User: A phenylalanine on a strand of the target lies among leucines and lysines, forming the middle of an oily site with a positively charged rim. The target is microtubule-associated proteins 1A/1B light chain 3C-like, from Atherinomorphae fish, and the binder is a 75-residue minibinder.

Target: MAPFEKSMEMTPFKQRKCLATRKDEVCNIRSKFPNKLPVIVERYIREKTLPLLDKTKFLVPSELTLGQFLCLLRNKIALDQTQTLFLLVAERSMSCMSSSMGEIYSRFRDADGFLYITYASQEVFGAPRPAGRPPR

Starting binder: GSKEEKIKILKKLLKKLENIKGDDPTEEEVDEVYKIAMKVPEIADELISQNYDDMEEAWRDLKKATKKEIKKLEQ

The two are predicted to dock like this:
Amino acid sequence: MAPFEKSMEMTPFKQRKCLATRKDEVCNIRSKFPNKLPVIVERYIREKTLPLLDKTKFLVPSELTLGQFLCLLRNKIALDQTQTLFLLVAERSMSCMSSSMGEIYSRFRDADGFLYITYASQEVFGAPRPAGRPPR
Amino acid sequence: GSKEEKIKILKKLLKKLENIKGDDPTEEEVDEVYKIAMKVPEIADELISQNYDDMEEAWRDLKKATKKEIKKLEQ
């Protein structure tokens, strides 16, 4: 992926919008959809093989499992069915596919109220190795 | 089979979407749309990635996508 293409298409959401704007968006969404979760999904900045999503903002049911969400994202991302898709939350690779998005949101939502998820083709992206360290 | 069941689900969804007025659906209307749409992966993907900054556009786009999927399956 050329740096120009990455720079033009995917300035990180937090850099595109100030904190006050992000909080206002969450407040509005939560008032209209109190049982749905506002989620930002972005490609890992150093990712070289997976495509960019055409949309970064998602509104998901709280009862949706991480595994179900991963399946939906694979449908949107898939160019090559052999490609592996990993999700990171708070720089941790998420491996518990039976966890609900509501549980993940309550534990890991950002101070602005969005849950931020990064996708990548490889699981080691600055997070501690899962086998050797408990998550924080 | 599965094609006929999918068409049935999508027609139910379309009917629910057509009953939503404007850009301000009730919580119950939203819950029902999600419940039905999550049964059809192609529409579920469209639903959860809607631009909810413009809800009128979002619901219009979902309705259009639902009609398109029905037409595709009926061919």

How do they fit together?

Advisor: Every structure here, and every gain, loss or tie in binding, is computed rather than measured. That phenylalanine is the target's Phe58. Binder Ile48, in helix 3, rests against it and forms a backbone hydrogen bond with target Leu59. Binder helix 2 lies along the target loop from Phe33 to Lys36.

User: Taking the best design so far as the parent each time, is predicted binding preserved, improved or reduced by the binder changes D31K and D53E?

Advisor: Sharply reduced. In the parent, Asp31 in helix 2 hydrogen-bonds to target Asn35 and forms a salt bridge with Lys36, while loop residue Asp53 pairs with target Lys57. The new design has no reliable placement. A lysine facing Lys36 plausibly repels it, but the two changes cannot be separated.

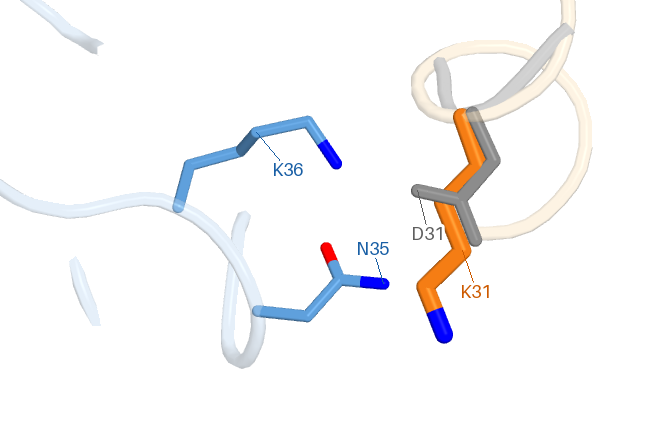
D31K is overlaid on the parent's pose near Asn35 and Lys36, with the old side chain gray, the new one orange and target residues blue. Here and below, any dashes link polar atoms that lie close in one sampled model; some don't hold up in repeat predictions, and the text doesn't count them.

User: Do D23S, Y34K and Q50M do anything to binding?

Advisor: Yes, they are predicted to weaken it greatly, and no dependable pose emerges. Loop residues Asp23 and Gln50 have no steady contacts to lose. Tyr34 in helix 2, however, lies against target Lys36 and Pro61 and hydrogen-bonds to the Leu59 backbone, so losing its ring is the likeliest cause.

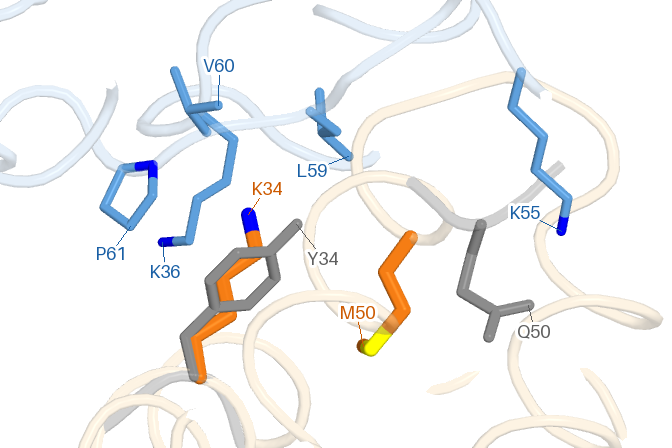
Y34K and Q50M are overlaid on the parent's pose beside target Lys36, Lys55, Leu59 and Pro61.

User: Where does D45G land relative to the parent?

Advisor: Above it in the predictions, so it becomes the parent. Asp45 in helix 3 sits against target Leu72 and Lys76, which glycine only grazes. Binder Glu46 gains a salt bridge with Lys76, while Ile48 loses contact with target Val60. The benefit may come from removing a carboxylate, which prefers water, from beside a leucine.

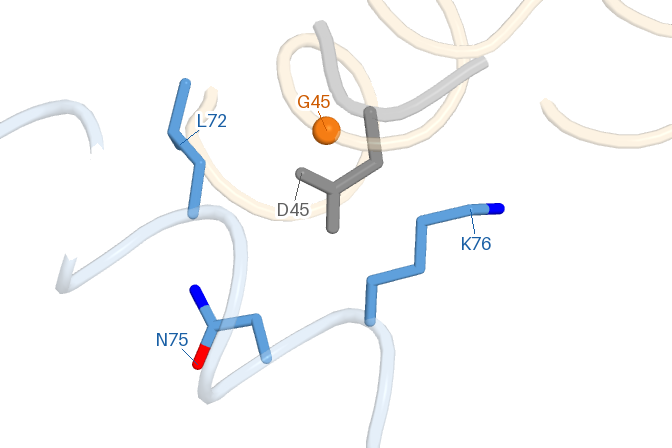
D45G is shown with target Leu72, Asn75 and Lys76.

User: How should I48T with S49E be ranked against that parent?

Advisor: Far below it, as modelled. Ile48 nestles among target Phe58, Phe69 and Leu72, and Ser49 touches Phe58 and hydrogen-bonds to Lys76. Threonine merely brushes Phe58, without the backbone bond to Leu59, and glutamate skims Lys57 and Phe58. Together they probably make helix 3 too polar for this patch.

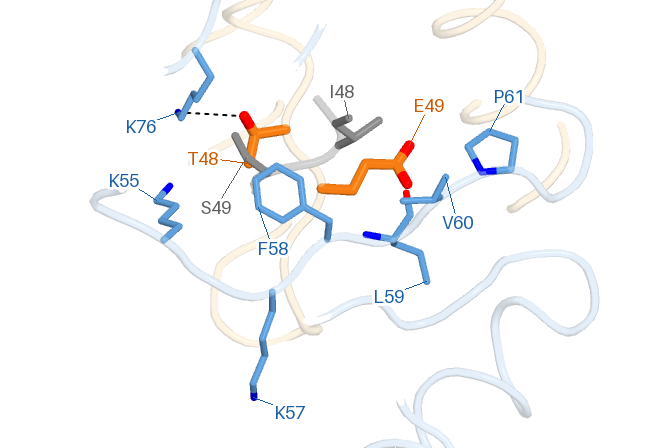
I48T and S49E appear with target Lys57, Phe58, Leu59 and Lys76.

User: Does S49D alone improve binding over the parent?

Advisor: No, predicted binding declines steeply, leaving the pose uncertain. Ser49's bond to target Lys76 might suggest that an acid would suit, but the serine also lies against Phe58. A small neutral side chain seems to fit beside that ring better than a charge does.

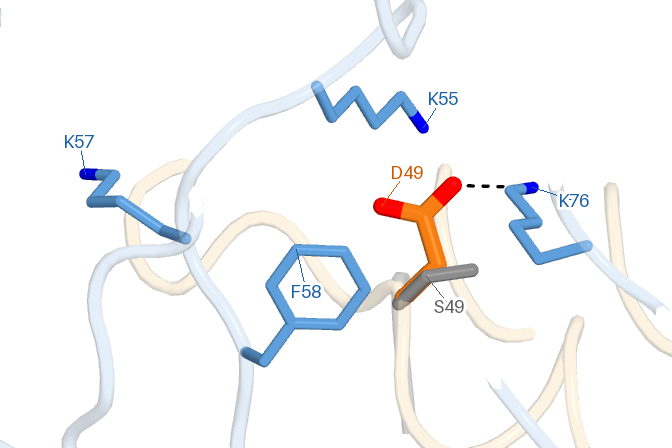
S49D is shown near target Lys55, Lys57, Phe58 and Lys76.

User: Is binding preserved, improved or reduced following G22A and V30A?

Advisor: Improved, by prediction, and both changes carry forward. Loop position 22 has no steady contact either way, and Ala30 in helix 2 touches target Phe33 as valine does. Binder Ile48 regains target Val60, Asp53 pairs with target Lys17, and Met55 reaches target Ile29. The smaller side chain may let the binder settle closer, though neither change is isolated.

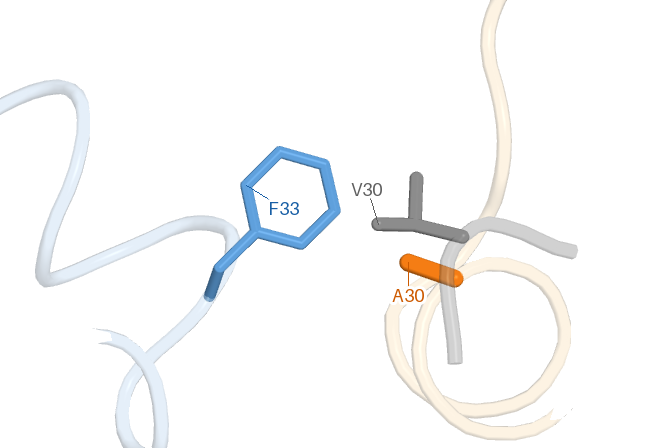
V30A is shown beside target Phe33.

User: Do G45Q and D53W affect binding at all?

Advisor: Yes, they weaken computed binding severely, and the binder cannot be placed with confidence. Gly45 has little contact to lose. Asp53, although near the like-charged target Glu25, bridges to Lys17 and Lys57, which tryptophan cannot do. That loss may matter, but glutamine could also contribute.

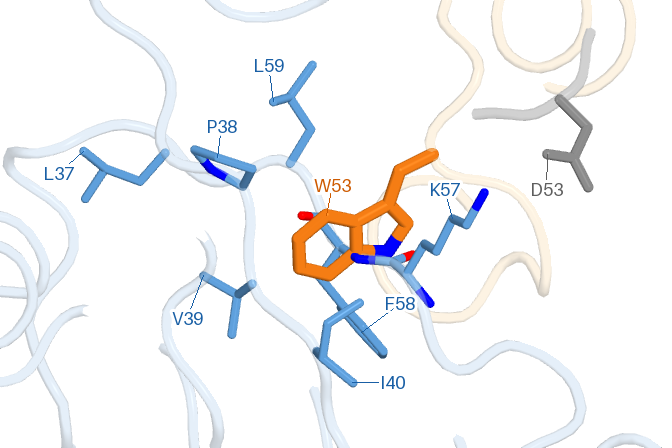
D53W is overlaid on the parent's pose near target Pro38, Val39, Ile40 and Lys57.

User: Where does Y52V land?

Advisor: Far below the parent in the predictions. Loop residue Tyr52 lies among target Ile29, Pro38, Lys57, Phe58, Leu59 and Phe114, and hydrogen-bonds to the Phe58 backbone. Valine keeps only Ile29, Lys57 and Leu59, and binder Ile48 and Met55 lose contacts too. In this parent, the pocket apparently needs tyrosine's reach.

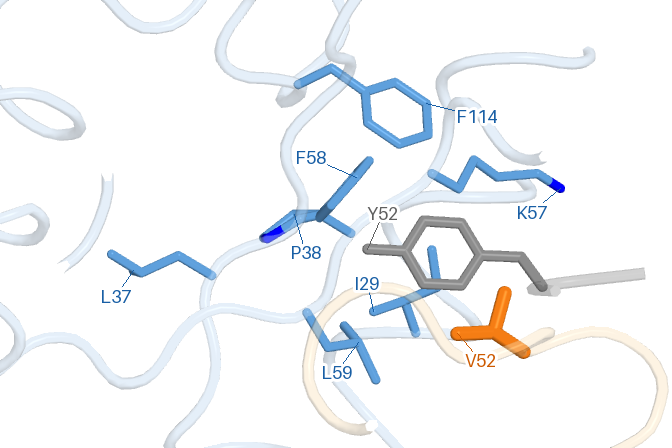
Y52V is shown with target Ile29, Pro38, Lys57, Phe58, Leu59 and Phe114.

User: How should I48H be ranked?

Advisor: Far below the parent, as computed, with no trustworthy pose. Ile48 fits against target Phe58, Val60, Phe69 and Leu72 while its backbone bonds to Leu59. A flat, polar histidine is probably a poor substitute for branched hydrocarbon in such oily surroundings.

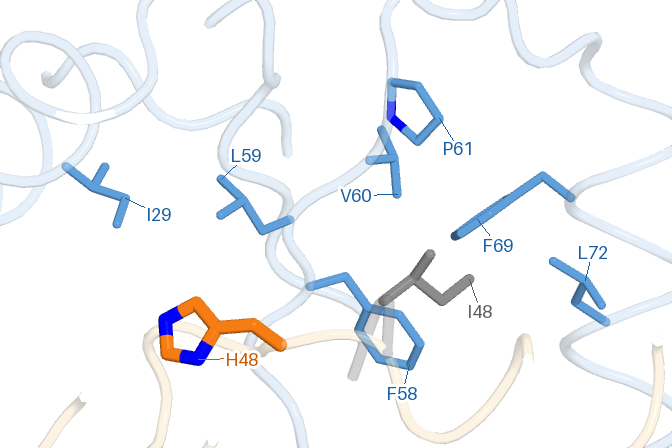
I48H is overlaid on the parent's pose among target Phe58, Val60, Phe69 and Leu72.

User: Does the version with G45W, S49Y and Q50W bind better?

Advisor: No, it is expected to bind much worse. Trp45 spreads over target Leu53, Phe58, Leu72, Leu73 and Lys76, far beyond glycine's reach. But Tyr49 loses serine's bond to Lys76, and Trp50 touches Phe58 in place of the backbone bond to Lys57 and the Leu59 contact that Gln50 has in this parent. So many rings may crowd the strand.

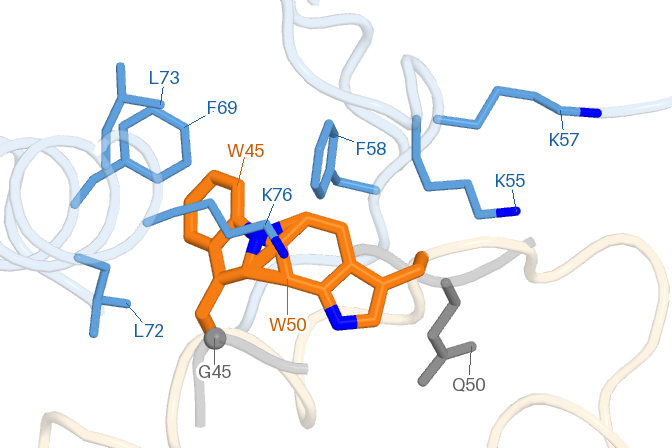
Q50W and G45W appear with target Lys57, Phe58, Leu72, Leu73 and Lys76.

User: Is binding preserved, improved or reduced with D31T, E46D and Y52F?

Advisor: Greatly reduced, in the prediction. Thr31 keeps only a hydrogen bond to target Lys36, giving up aspartate's salt bridge and its bond to Asn35. Phe52 retains tyrosine's packing but not its bond to the Phe58 backbone. Asp46 bridges to target Lys76, which Glu46 only grazes in this parent. The lost polar links may outweigh that gain.

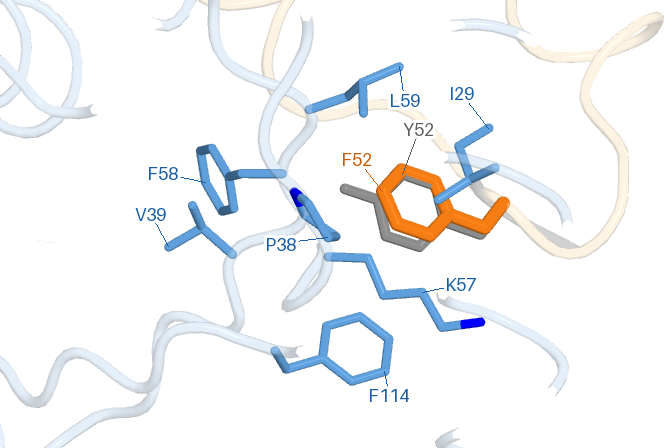
Y52F is shown with target Ile29, Pro38, Phe58, Leu59 and Phe114.

User: Do E27W and S49F do anything to binding?

Advisor: Yes, modelled binding weakens greatly. Trp27 in helix 2 gives up glutamate's contact with target Pro34 and only brushes Lys32 and Asn35. Phe49 reaches target Phe58, Phe69, Leu72, Leu73 and Lys76, but binder Ile48 loses Phe58 and its backbone bond to Leu59. The ring seems to displace its neighbor.

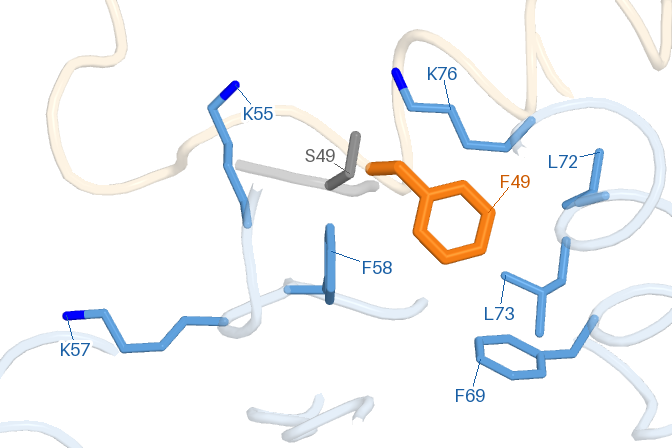
S49F is shown among target Phe58, Phe69, Leu72, Leu73 and Lys76.

User: Where does the combination of E27P, G45F and Y52V land?

Advisor: Above the parent by prediction, and all three carry forward. Pro27 keeps the contact with target Pro34, Phe45 covers target Phe58, Leu72 and Lys76, and Val52 again touches just Ile29, Lys57 and Leu59. Binder Trp59 gains target Phe33, while Ile48 loses Leu72 and Ser49 its bond to Lys76.

Since Y52V alone is strongly unfavorable, its companions evidently compensate. Phe45 may supply packing, and proline may steady helix 2, but neither is tested alone.

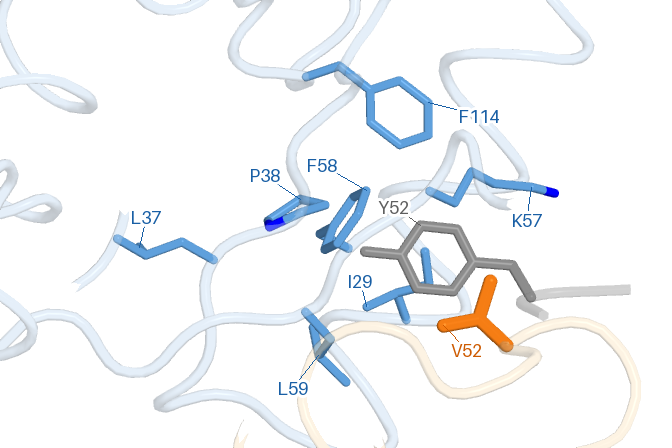
Y52V is shown in this design with target Ile29, Pro38, Lys57, Leu59 and Phe114.

User: How should D54N be ranked against this parent?

Advisor: About level in predicted binding, so the parent stays. Neither aspartate nor asparagine at this loop position contacts the target steadily, which probably explains why the charge matters little.

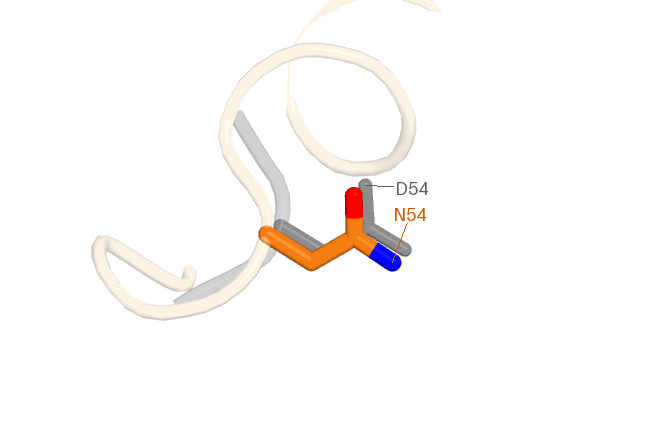
D54N is shown with no target residue close enough to draw.

User: Do P41S, F45R and D53N improve binding?

Advisor: No, computed binding falls sharply, with no convincing pose. Pro41 in helix 3 only grazes target Leu72. Arginine replaces the Phe45 ring with a positive charge near target Lys76, and asparagine cannot keep Asp53's salt bridge with Lys57. Either could hurt, but the blame cannot be assigned.

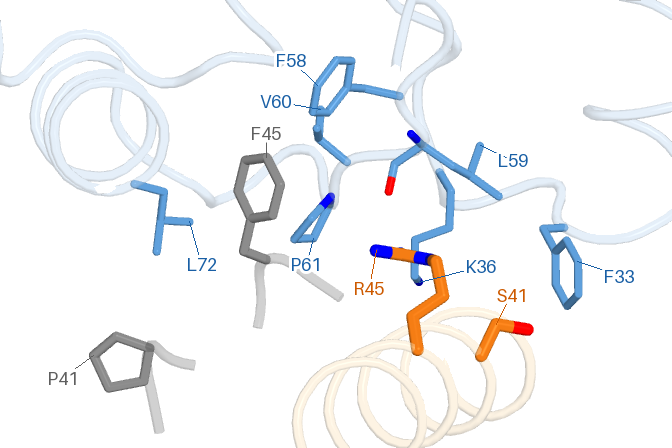
F45R and P41S are overlaid on the parent's pose near target Phe58, Val60, Pro61 and Leu72.

User: Is binding preserved, improved or reduced following A44G?

Advisor: Heavily reduced, as predicted. Ala44 in helix 3 rests on target Leu72, which glycine hardly reaches. Binder Pro41 and Phe45 pick up target Asn75 and Leu73, but Pro25, Pro27 and Ala30 come away from target Phe33 and Pro34. Glycine may loosen the helix here and tilt the binder.

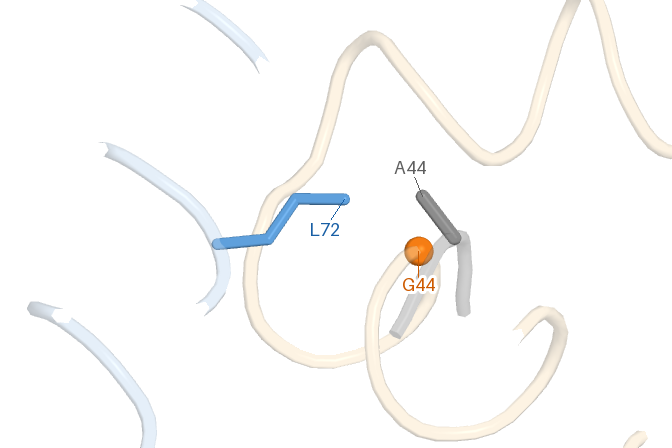
A44G is shown beside target Leu72.

User: Do A30V and A44L make any difference?

Advisor: Not really; the prediction is neutral, and the parent stays. Val30 adds target Lys36 to its Phe33 contact, and Leu44 rests on Leu72 as alanine does. Binder Ile48 and Gln50 gain packing against target Leu59, while Pro25 and Trp59 lose Phe33 and Ile48 loses Val60. These shifts may cancel.

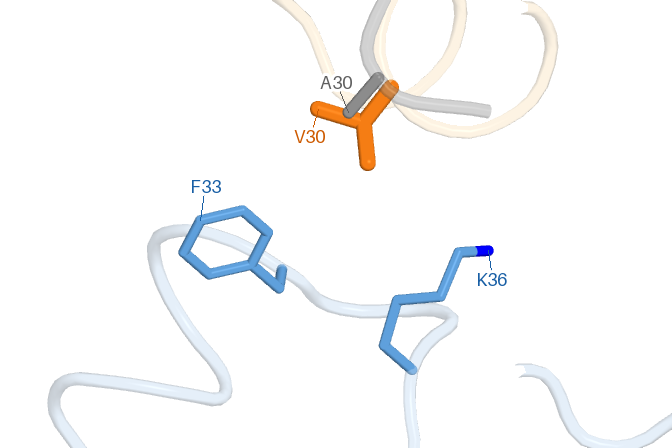
A30V is shown with target Phe33 and Lys36.

User: Where does Y34E land relative to the parent?

Advisor: Below it, as modelled. Glutamate forms a salt bridge with target Lys36 but gives up tyrosine's packing on Lys36 and Pro61 and its bond to the Leu59 backbone. Binder Pro25, Pro27 and Ala30 also leave target Phe33 and Pro34. Charge pairing apparently cannot replace the ring's fit.

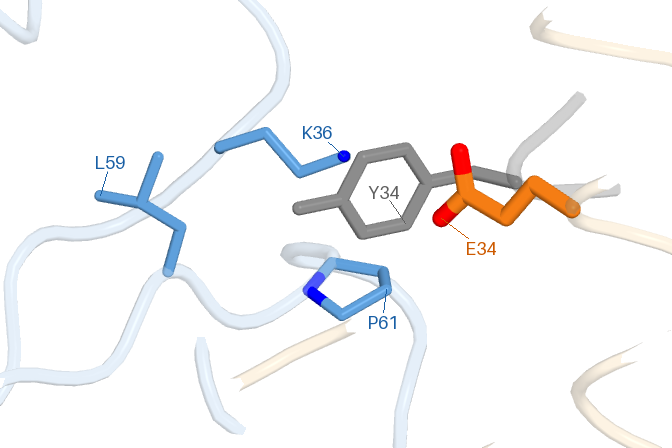
Y34E is shown with target Lys36, Leu59 and Pro61.

User: Which design is best overall?

Advisor: The one carrying G22A, E27P, V30A, D45F and Y52V relative to the start. It is predicted to bind far better than the starting binder, with a confidently modelled interface.

Final binder: GSKEEKIKILKKLLKKLENIKADDPTPEEADEVYKIAMKVPEIAFELISQNVDDMEEAWRDLKKATKKEIKKLEQ

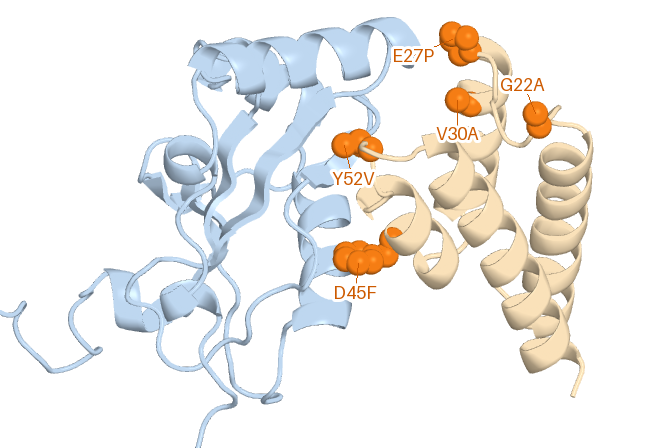
The final complex has the target in pale blue, the binder in pale orange and side chains that differ from the start as orange spheres.

User: What does this target want from a binder?

Advisor: The predictions favor hydrocarbon over the target's Phe58 and Leu72 patch: isoleucine at binder position 48, backbone-bonded to Leu59, with small, neutral Ser49 beside it and alanine at 44, where leucine is tolerated alongside Val30. Phe45 and Val52 do well in combination with Pro27, whereas with Gly45 and Glu27, position 52 prefers tyrosine.

They also favor Tyr34 against target Lys36 and Pro61, and nonpolar contact from binder Pro25, Pro27, Ala30, Met55 and Trp59 around target Phe33 and Pro34. Asp31 and Asp53 pair with target Lys36 and Lys57 and seem worth keeping, though neither is changed alone.

The things to avoid, by these predictions, are polar side chains at 48, charge or bulk at 49, aspartate at 45, glycine at 44 and a charged replacement for Tyr34. Added rings are suspect wherever they cost the binder its backbone bonds to the target's strand.